# Nanobody substitutions against a cyanobacterial metal-binding protein

A tryptophan sat in a loop just past the end of a helix, beside a helical surface that mixed leucines and an isoleucine with acidic side chains. This was the binding site on the target, a metal-binding protein from Cyanobacteriota, and the binder was a 119-residue nanobody. All structures and binding effects here are computed predictions, and none was measured.

Target sequence: MAQHVLIVCEACGSDKKTPGDTPGKRLMRQLQVLHQQWPRRAELDLETTGCLCVCDRPCAIAFVGTHKPSFLFGDLSPETSAEDLLIAAELYLDKADGMVPAYDLPLPLRSRRIARIPAAP

Starting nanobody: QVQLQESGGGLVQAGGSLRLSCAASGITISDYMVAWYRQTPGKQRERIAIIYHSGSIYYVDSVKGRFTISRDDAKNTMYLQMNSLIPEDTAVYYCNLYRIGEGRITDFWGRGTQVTVSS

Numbering runs sequentially along each chain, with no antibody scheme. Every substitution was made in the binder and compared with the parent sequence, the best design up to that round.

## Round 1

The mutant Y98→F was classified as affinity-reducing in the prediction. In the parent, Y98 of CDR3 lay against target E90 and hydrogen-bonded to it and to target W38. Phenylalanine kept the ring without the hydroxyl, and the complex could no longer be modelled reliably, suggesting that these hydrogen bonds helped position the binder.

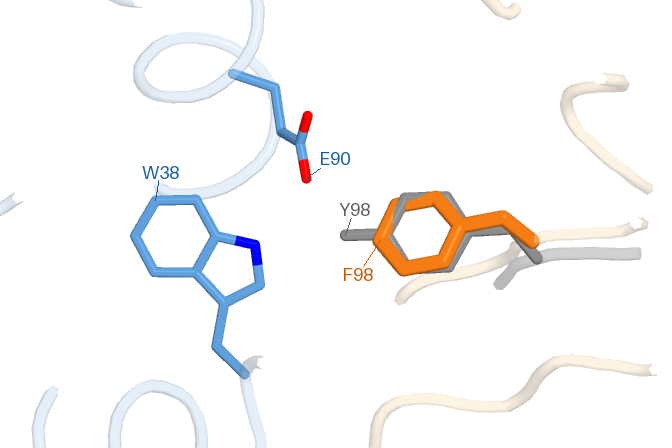
Y98→F near target W38 and E90, with the old side chain gray, the new one orange and target residues blue. Dashes in these pictures mark polar contacts in a single prediction; the text goes by what most predictions agree on, which may be fewer bonds.

## Round 2

For the Y52→D and I100→R variant, predicted binding was far worse. Y52 in CDR2 had rested on target L91 and hydrogen-bonded to D94, while I100 in CDR3 had nestled against target L34, E83 and L86. No dependable placement emerged. Both substitutions put charge beside leucines, a plausible cost, but their effects could not be separated.

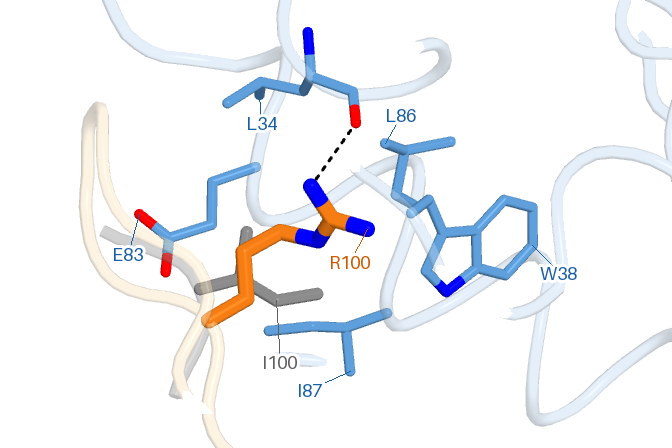
I100→R with target L34, W38, E83, L86 and I87.

## Round 3

The short version for S54→H, Y98→N and I105→M was much weaker predicted binding. S54 in CDR2 had only grazed the target around D104, whereas I105 in CDR3 had contacted target L34, Q37 and W38, with a backbone hydrogen bond to Q37. The variant's position was uncertain. Asparagine was probably too short to replace Y98, though any of the substitutions could have contributed.

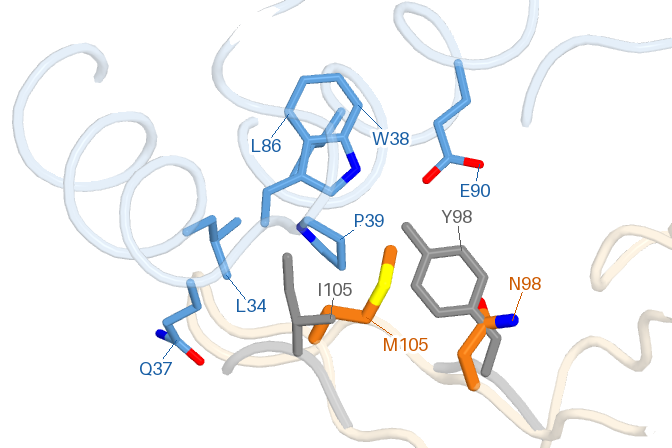
I105→M and Y98→N laid onto the parent's pose, near target L34, Q37, W38 and E90.

## Round 4

With Y58→L, G101→P and I105→F, the binder was expected to hold the target far less avidly. Y58 in CDR2 had leaned on target D94, and G101 in CDR3 had brushed target E83. Proline restricts a backbone and phenylalanine needs more room than isoleucine, but without a trustworthy model of the complex the cause stayed open.

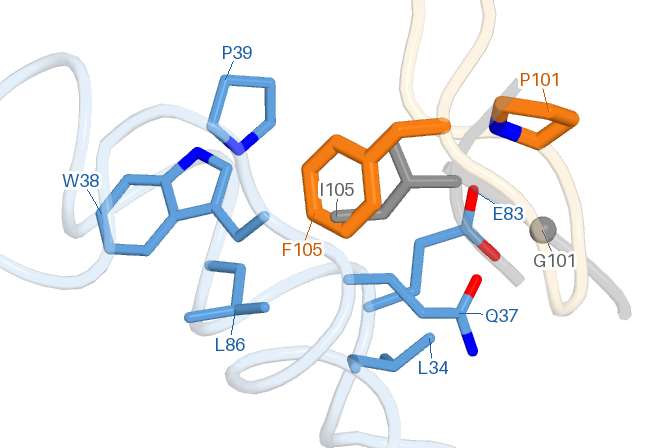
I105→F and G101→P near target L34, Q37, W38 and E83.

## Round 5

The binder was changed by R104→Q and I105→N, and a large predicted impairment followed. Binder R104 in CDR3 had made only glancing contact with target L34 and Q37. The variant found no convincing binding mode. Placing a polar amide where I105 had met target L34 and W38 seemed the likelier cause, although it was not tested alone.

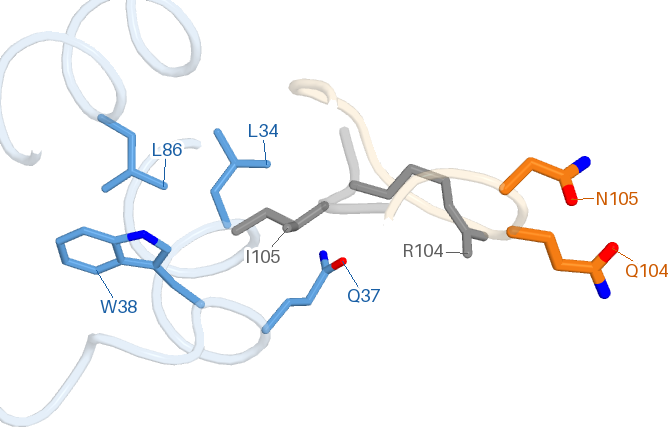
I105→N and R104→Q laid onto the parent's pose, near target L34, Q37, W38 and L86.

## Round 6

The mutant I100→Y was classed as strongly affinity-reducing in the model. Isoleucine had fitted against target L34, E83 and L86, while the tyrosine variant could not be placed with confidence. A compact aliphatic side chain apparently suited this patch better than a long aromatic one.

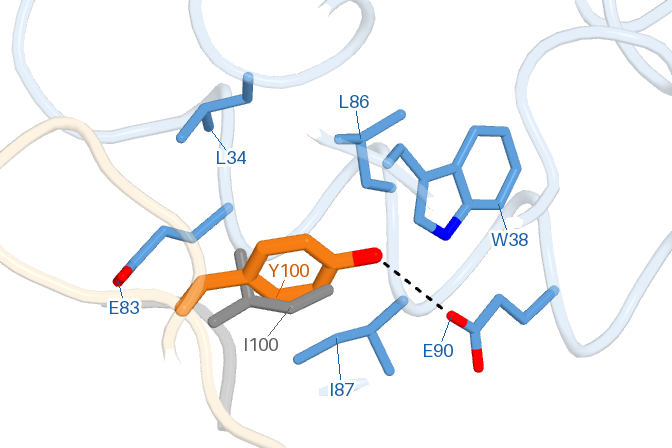
I100→Y with target L34, W38, E83, L86, I87 and E90.

## Round 7

For the Y52→W variant, the interface was predicted to bind far worse. The parent's tyrosine had both covered target L91 and hydrogen-bonded to D94. No reliable complex was obtained with tryptophan, whose larger ring system may not have fitted that space.

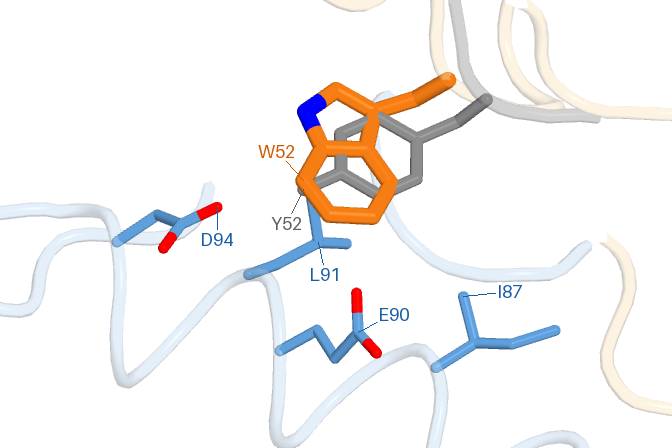
Y52→W with target I87, E90, L91 and D94.

## Round 8

In short, D107→E gave better predicted binding. D107 in CDR3 had no consistent contact with the target, and glutamate, longer by a methylene, just reached target P39. So faint a contact did not explain the gain. The variant became the parent sequence.

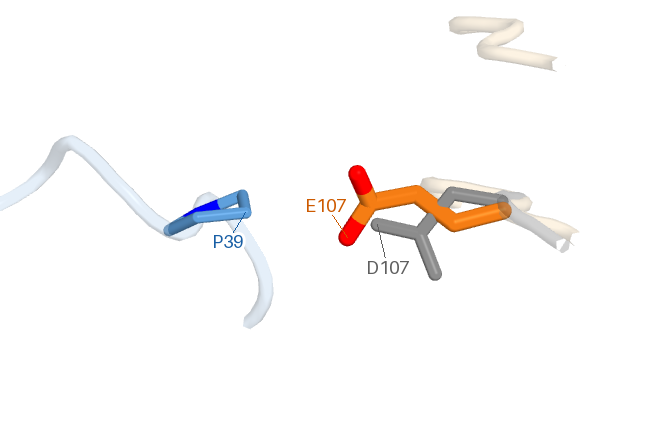
D107→E beside target P39.

## Round 9

With Y52→E, S54→A and Y58→T, the modelled binder held the target much less avidly. E52 still touched target L91 but lost the tyrosine's contact with E90 and hydrogen bond to D94. A54 could not keep the serine's hydrogen bond to the backbone of target D104, and T58 left D94, merely skimming target K95.

Elsewhere, framework R47 lost its salt bridge to target E90, and S56 its packing against target D104. New contacts from binder H53 and I100 to target I87 did not compensate. Repulsion between E52 and the target's acids may have contributed, but no substitution was isolated.

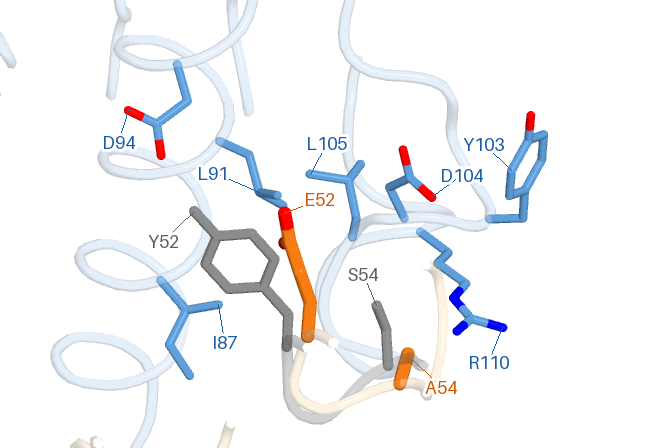
Y52→E and S54→A near target L91, D94, Y103, D104 and R110.

## Round 10

The binder was changed by E102→N, with essentially no net effect on predicted binding. This CDR3 position hydrogen-bonded to target E83 through its backbone both before and after, which probably explained the tolerance. The parent sequence was kept.

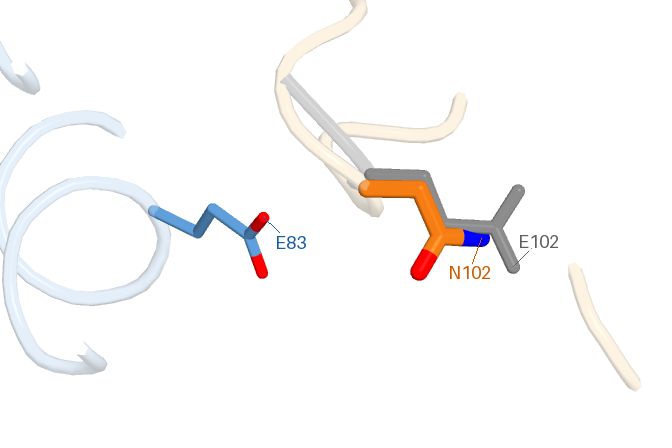
E102→N beside target E83.

## Round 11

The mutant carrying H53→Y, E102→N and G103→L was classified as affinity-enhancing in the prediction. In CDR2, Y53 settled against target I87, which histidine had hardly reached. In CDR3, L103 kept the glycine's backbone hydrogen bonds to target Q37 and E83 and added side-chain contact with Q30 and L34. N102 retained its backbone bond to target E83.

Since E102→N had been neutral alone, the gain probably came from the added packing at position 53, 103 or both. All three substitutions entered the parent sequence.

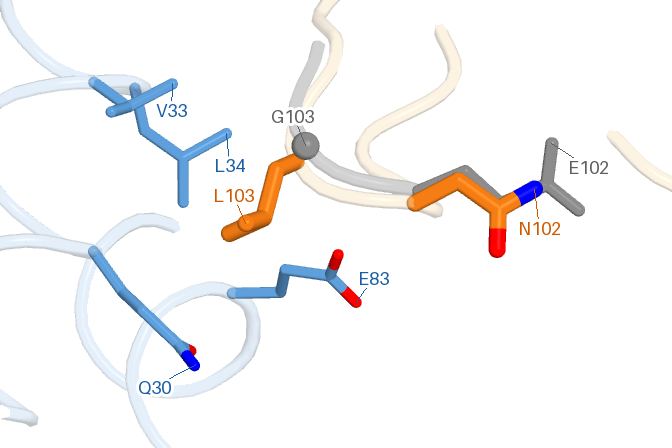
G103→L and E102→N with target Q30, V33, L34 and E83.

## Round 12

For I100→Y, now in the updated parent, predicted binding was worse. This time the variant could be placed. Tyrosine kept the isoleucine's contacts with target L34, E83 and L86, reached I87, and hydrogen-bonded to W38 and E90. These extra contacts did not account for the loss, though the ring may have crowded a region where binder Y98 already engaged target W38 and E90.

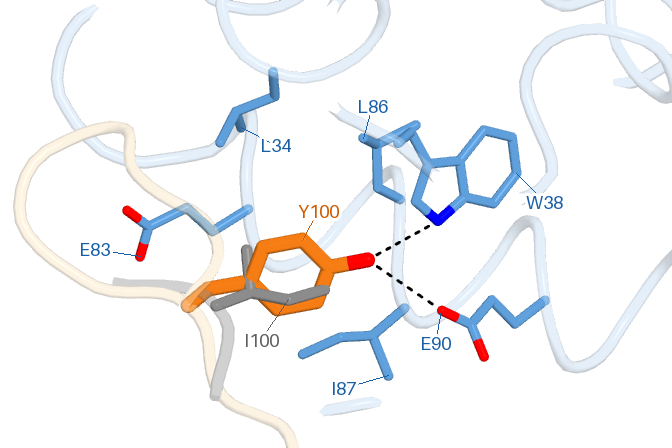
I100→Y in the updated parent, with target L34, W38, E83, L86, I87 and E90.

## Round 13

The short version for Y52→H was little change in predicted binding. In this parent, tyrosine lay against target I87 and L91. Histidine contacted E90, L91 and D94 instead, hydrogen-bonding to D94. Binder S54 gained packing and a hydrogen bond with target D104, S56 lost its packing there, and I100 picked up target I87. A modest ring with a polar group seemed sufficient, but the parent stayed as it was.

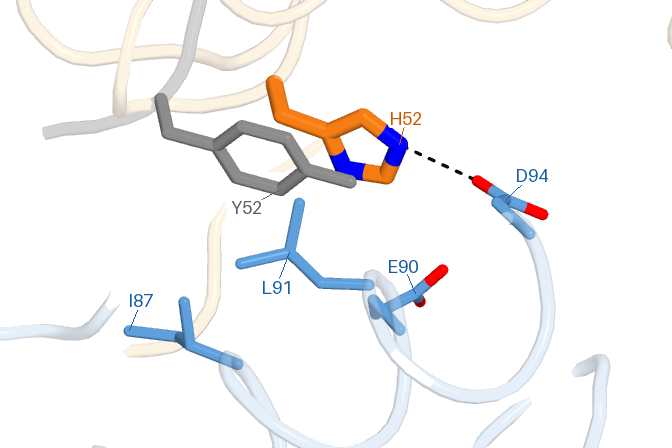
Y52→H with target I87, E90, L91 and D94.

## Round 14

With Y98→Q and I105→L, the binder was computed to bind less avidly. Q98 made no lasting target contact, forfeiting the tyrosine's hydrogen bonds to W38 and E90. Binder L105 kept the backbone bond to target Q37 and the contact with W38, but no longer packed against L34 or Q37. Either loss could have mattered, and a new hydrogen bond from binder Y52 to target E90 did not offset them.

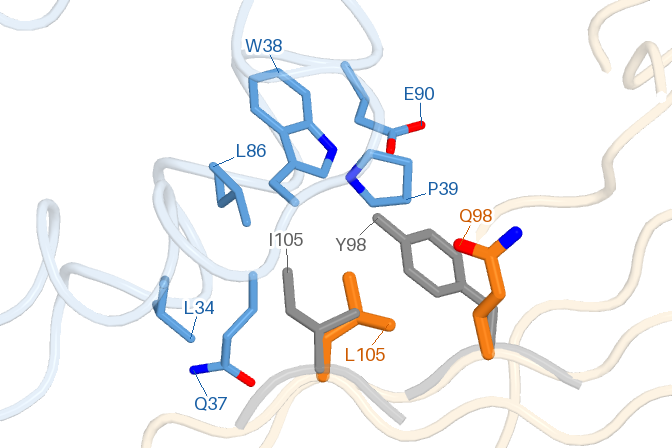
I105→L and Y98→Q near target L34, Q37, W38 and E90.

## Round 15

The binder was changed by I100→E, and predicted binding was severely impaired. No credible arrangement of the complex remained. In the isoleucine's place, a carboxylate would have faced target L34 and L86 and the like-charged E83, probably a poor match on both grounds.

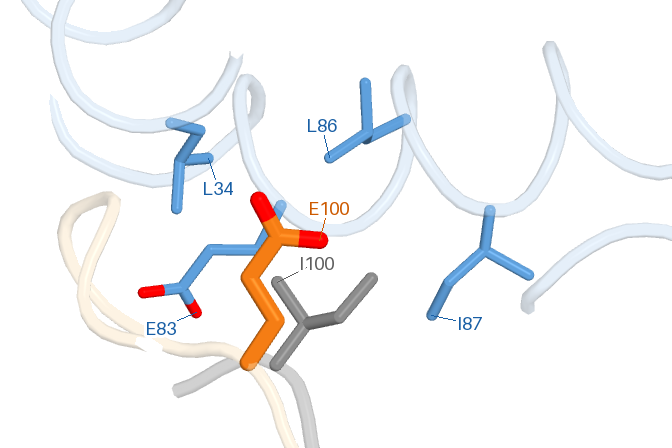
I100→E laid onto the parent's pose, with target L34, E83, L86 and I87.

## Round 16

The mutant with S56→L and G101→K was classed as affinity-enhancing in the model. S56 in CDR2 had hydrogen-bonded to target D104 and the backbone of target Y103. Leucine gave up those bonds, stayed against D104 and reached target L91, while binder Y52 gained a hydrogen bond to target E90. K101, like glycine, only brushed target E83.

Covering L91 was a plausible source of the gain, but lysine's positive charge near an acidic surface could also have helped. Both substitutions were carried forward.

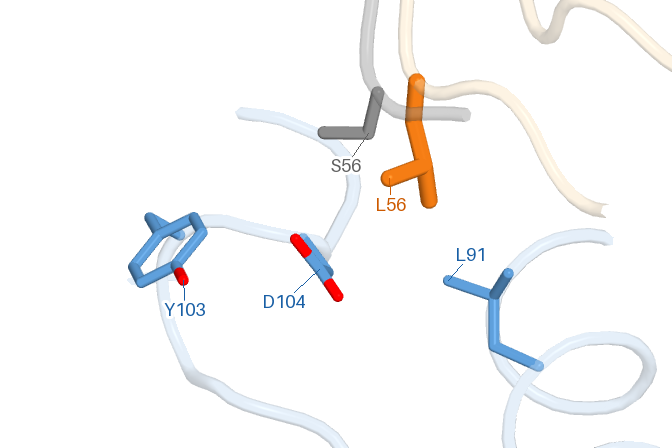
S56→L with target L91, Y103 and D104.

## Round 17

For the Y53→W variant, the interface was predicted to bind worse. Tyrosine had rested on target I87, whereas tryptophan made no stable target contact, perhaps because it was too bulky to sit the same way. Binder M33 and I100 gained contact with target I87 without making up the difference, and Y53 was retained.

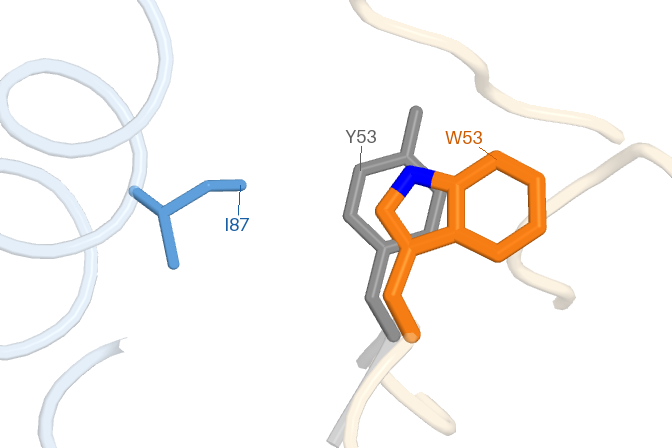
Y53→W beside target I87.

## The final design and what the target favored

The best design was the round 16 variant, carrying H53→Y, S56→L, G101→K, E102→N, G103→L and D107→E. It had a confidently modelled interface and was predicted to bind far better than the starting nanobody.

Final nanobody: QVQLQESGGGLVQAGGSLRLSCAASGITISDYMVAWYRQTPGKQRERIAIIYYSGLIYYVDSVKGRFTISRDDAKNTMYLQMNSLIPEDTAVYYCNLYRIKNLRITEFWGRGTQVTVSS

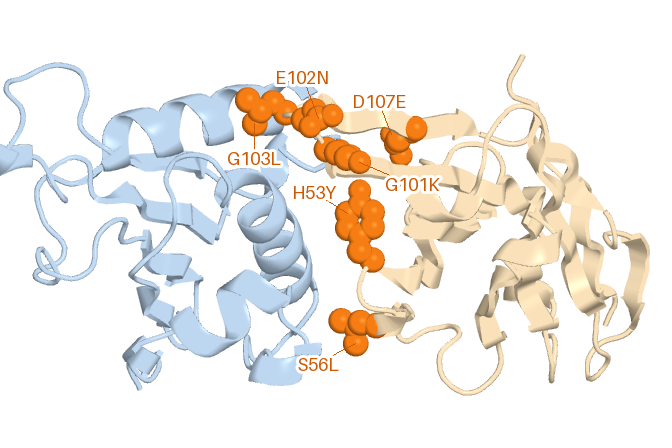
The final complex, with the target pale blue, the binder pale orange and side chains that differ from the start as orange spheres.

In CDR3, the predictions favored tyrosine at 98, with its hydroxyl reaching target W38 and E90, and a compact hydrophobic isoleucine at 100 against target L34 and L86. Isoleucine also appeared to suit 105, beside target L34 and W38, although it was never replaced alone. Backbone hydrogen bonds from binder positions 102, 103 and 105 held this loop to target Q37 and E83. Position 102 accepted glutamate or asparagine, and glutamate was preferred to aspartate at 107 for unclear reasons.

Around target E90, L91 and D94, the models favored tyrosine or histidine at binder position 52, with Y58 and the salt bridges of framework R47 retained. Added packing from binder Y53 on target I87, L103 on target L34 and L56 on target L91 accompanied predicted gains, though each arrived with other substitutions.

The predictions argued against removing the Y98 hydroxyl, putting tyrosine or a charged residue at 100, and using tryptophan at 52 or 53. Acids at 52 also appeared only in much poorer variants. Overall, they favored well-fitted hydrophobic side chains on the target's leucines and isoleucine, with polar partners kept for its W38, E90 and D94.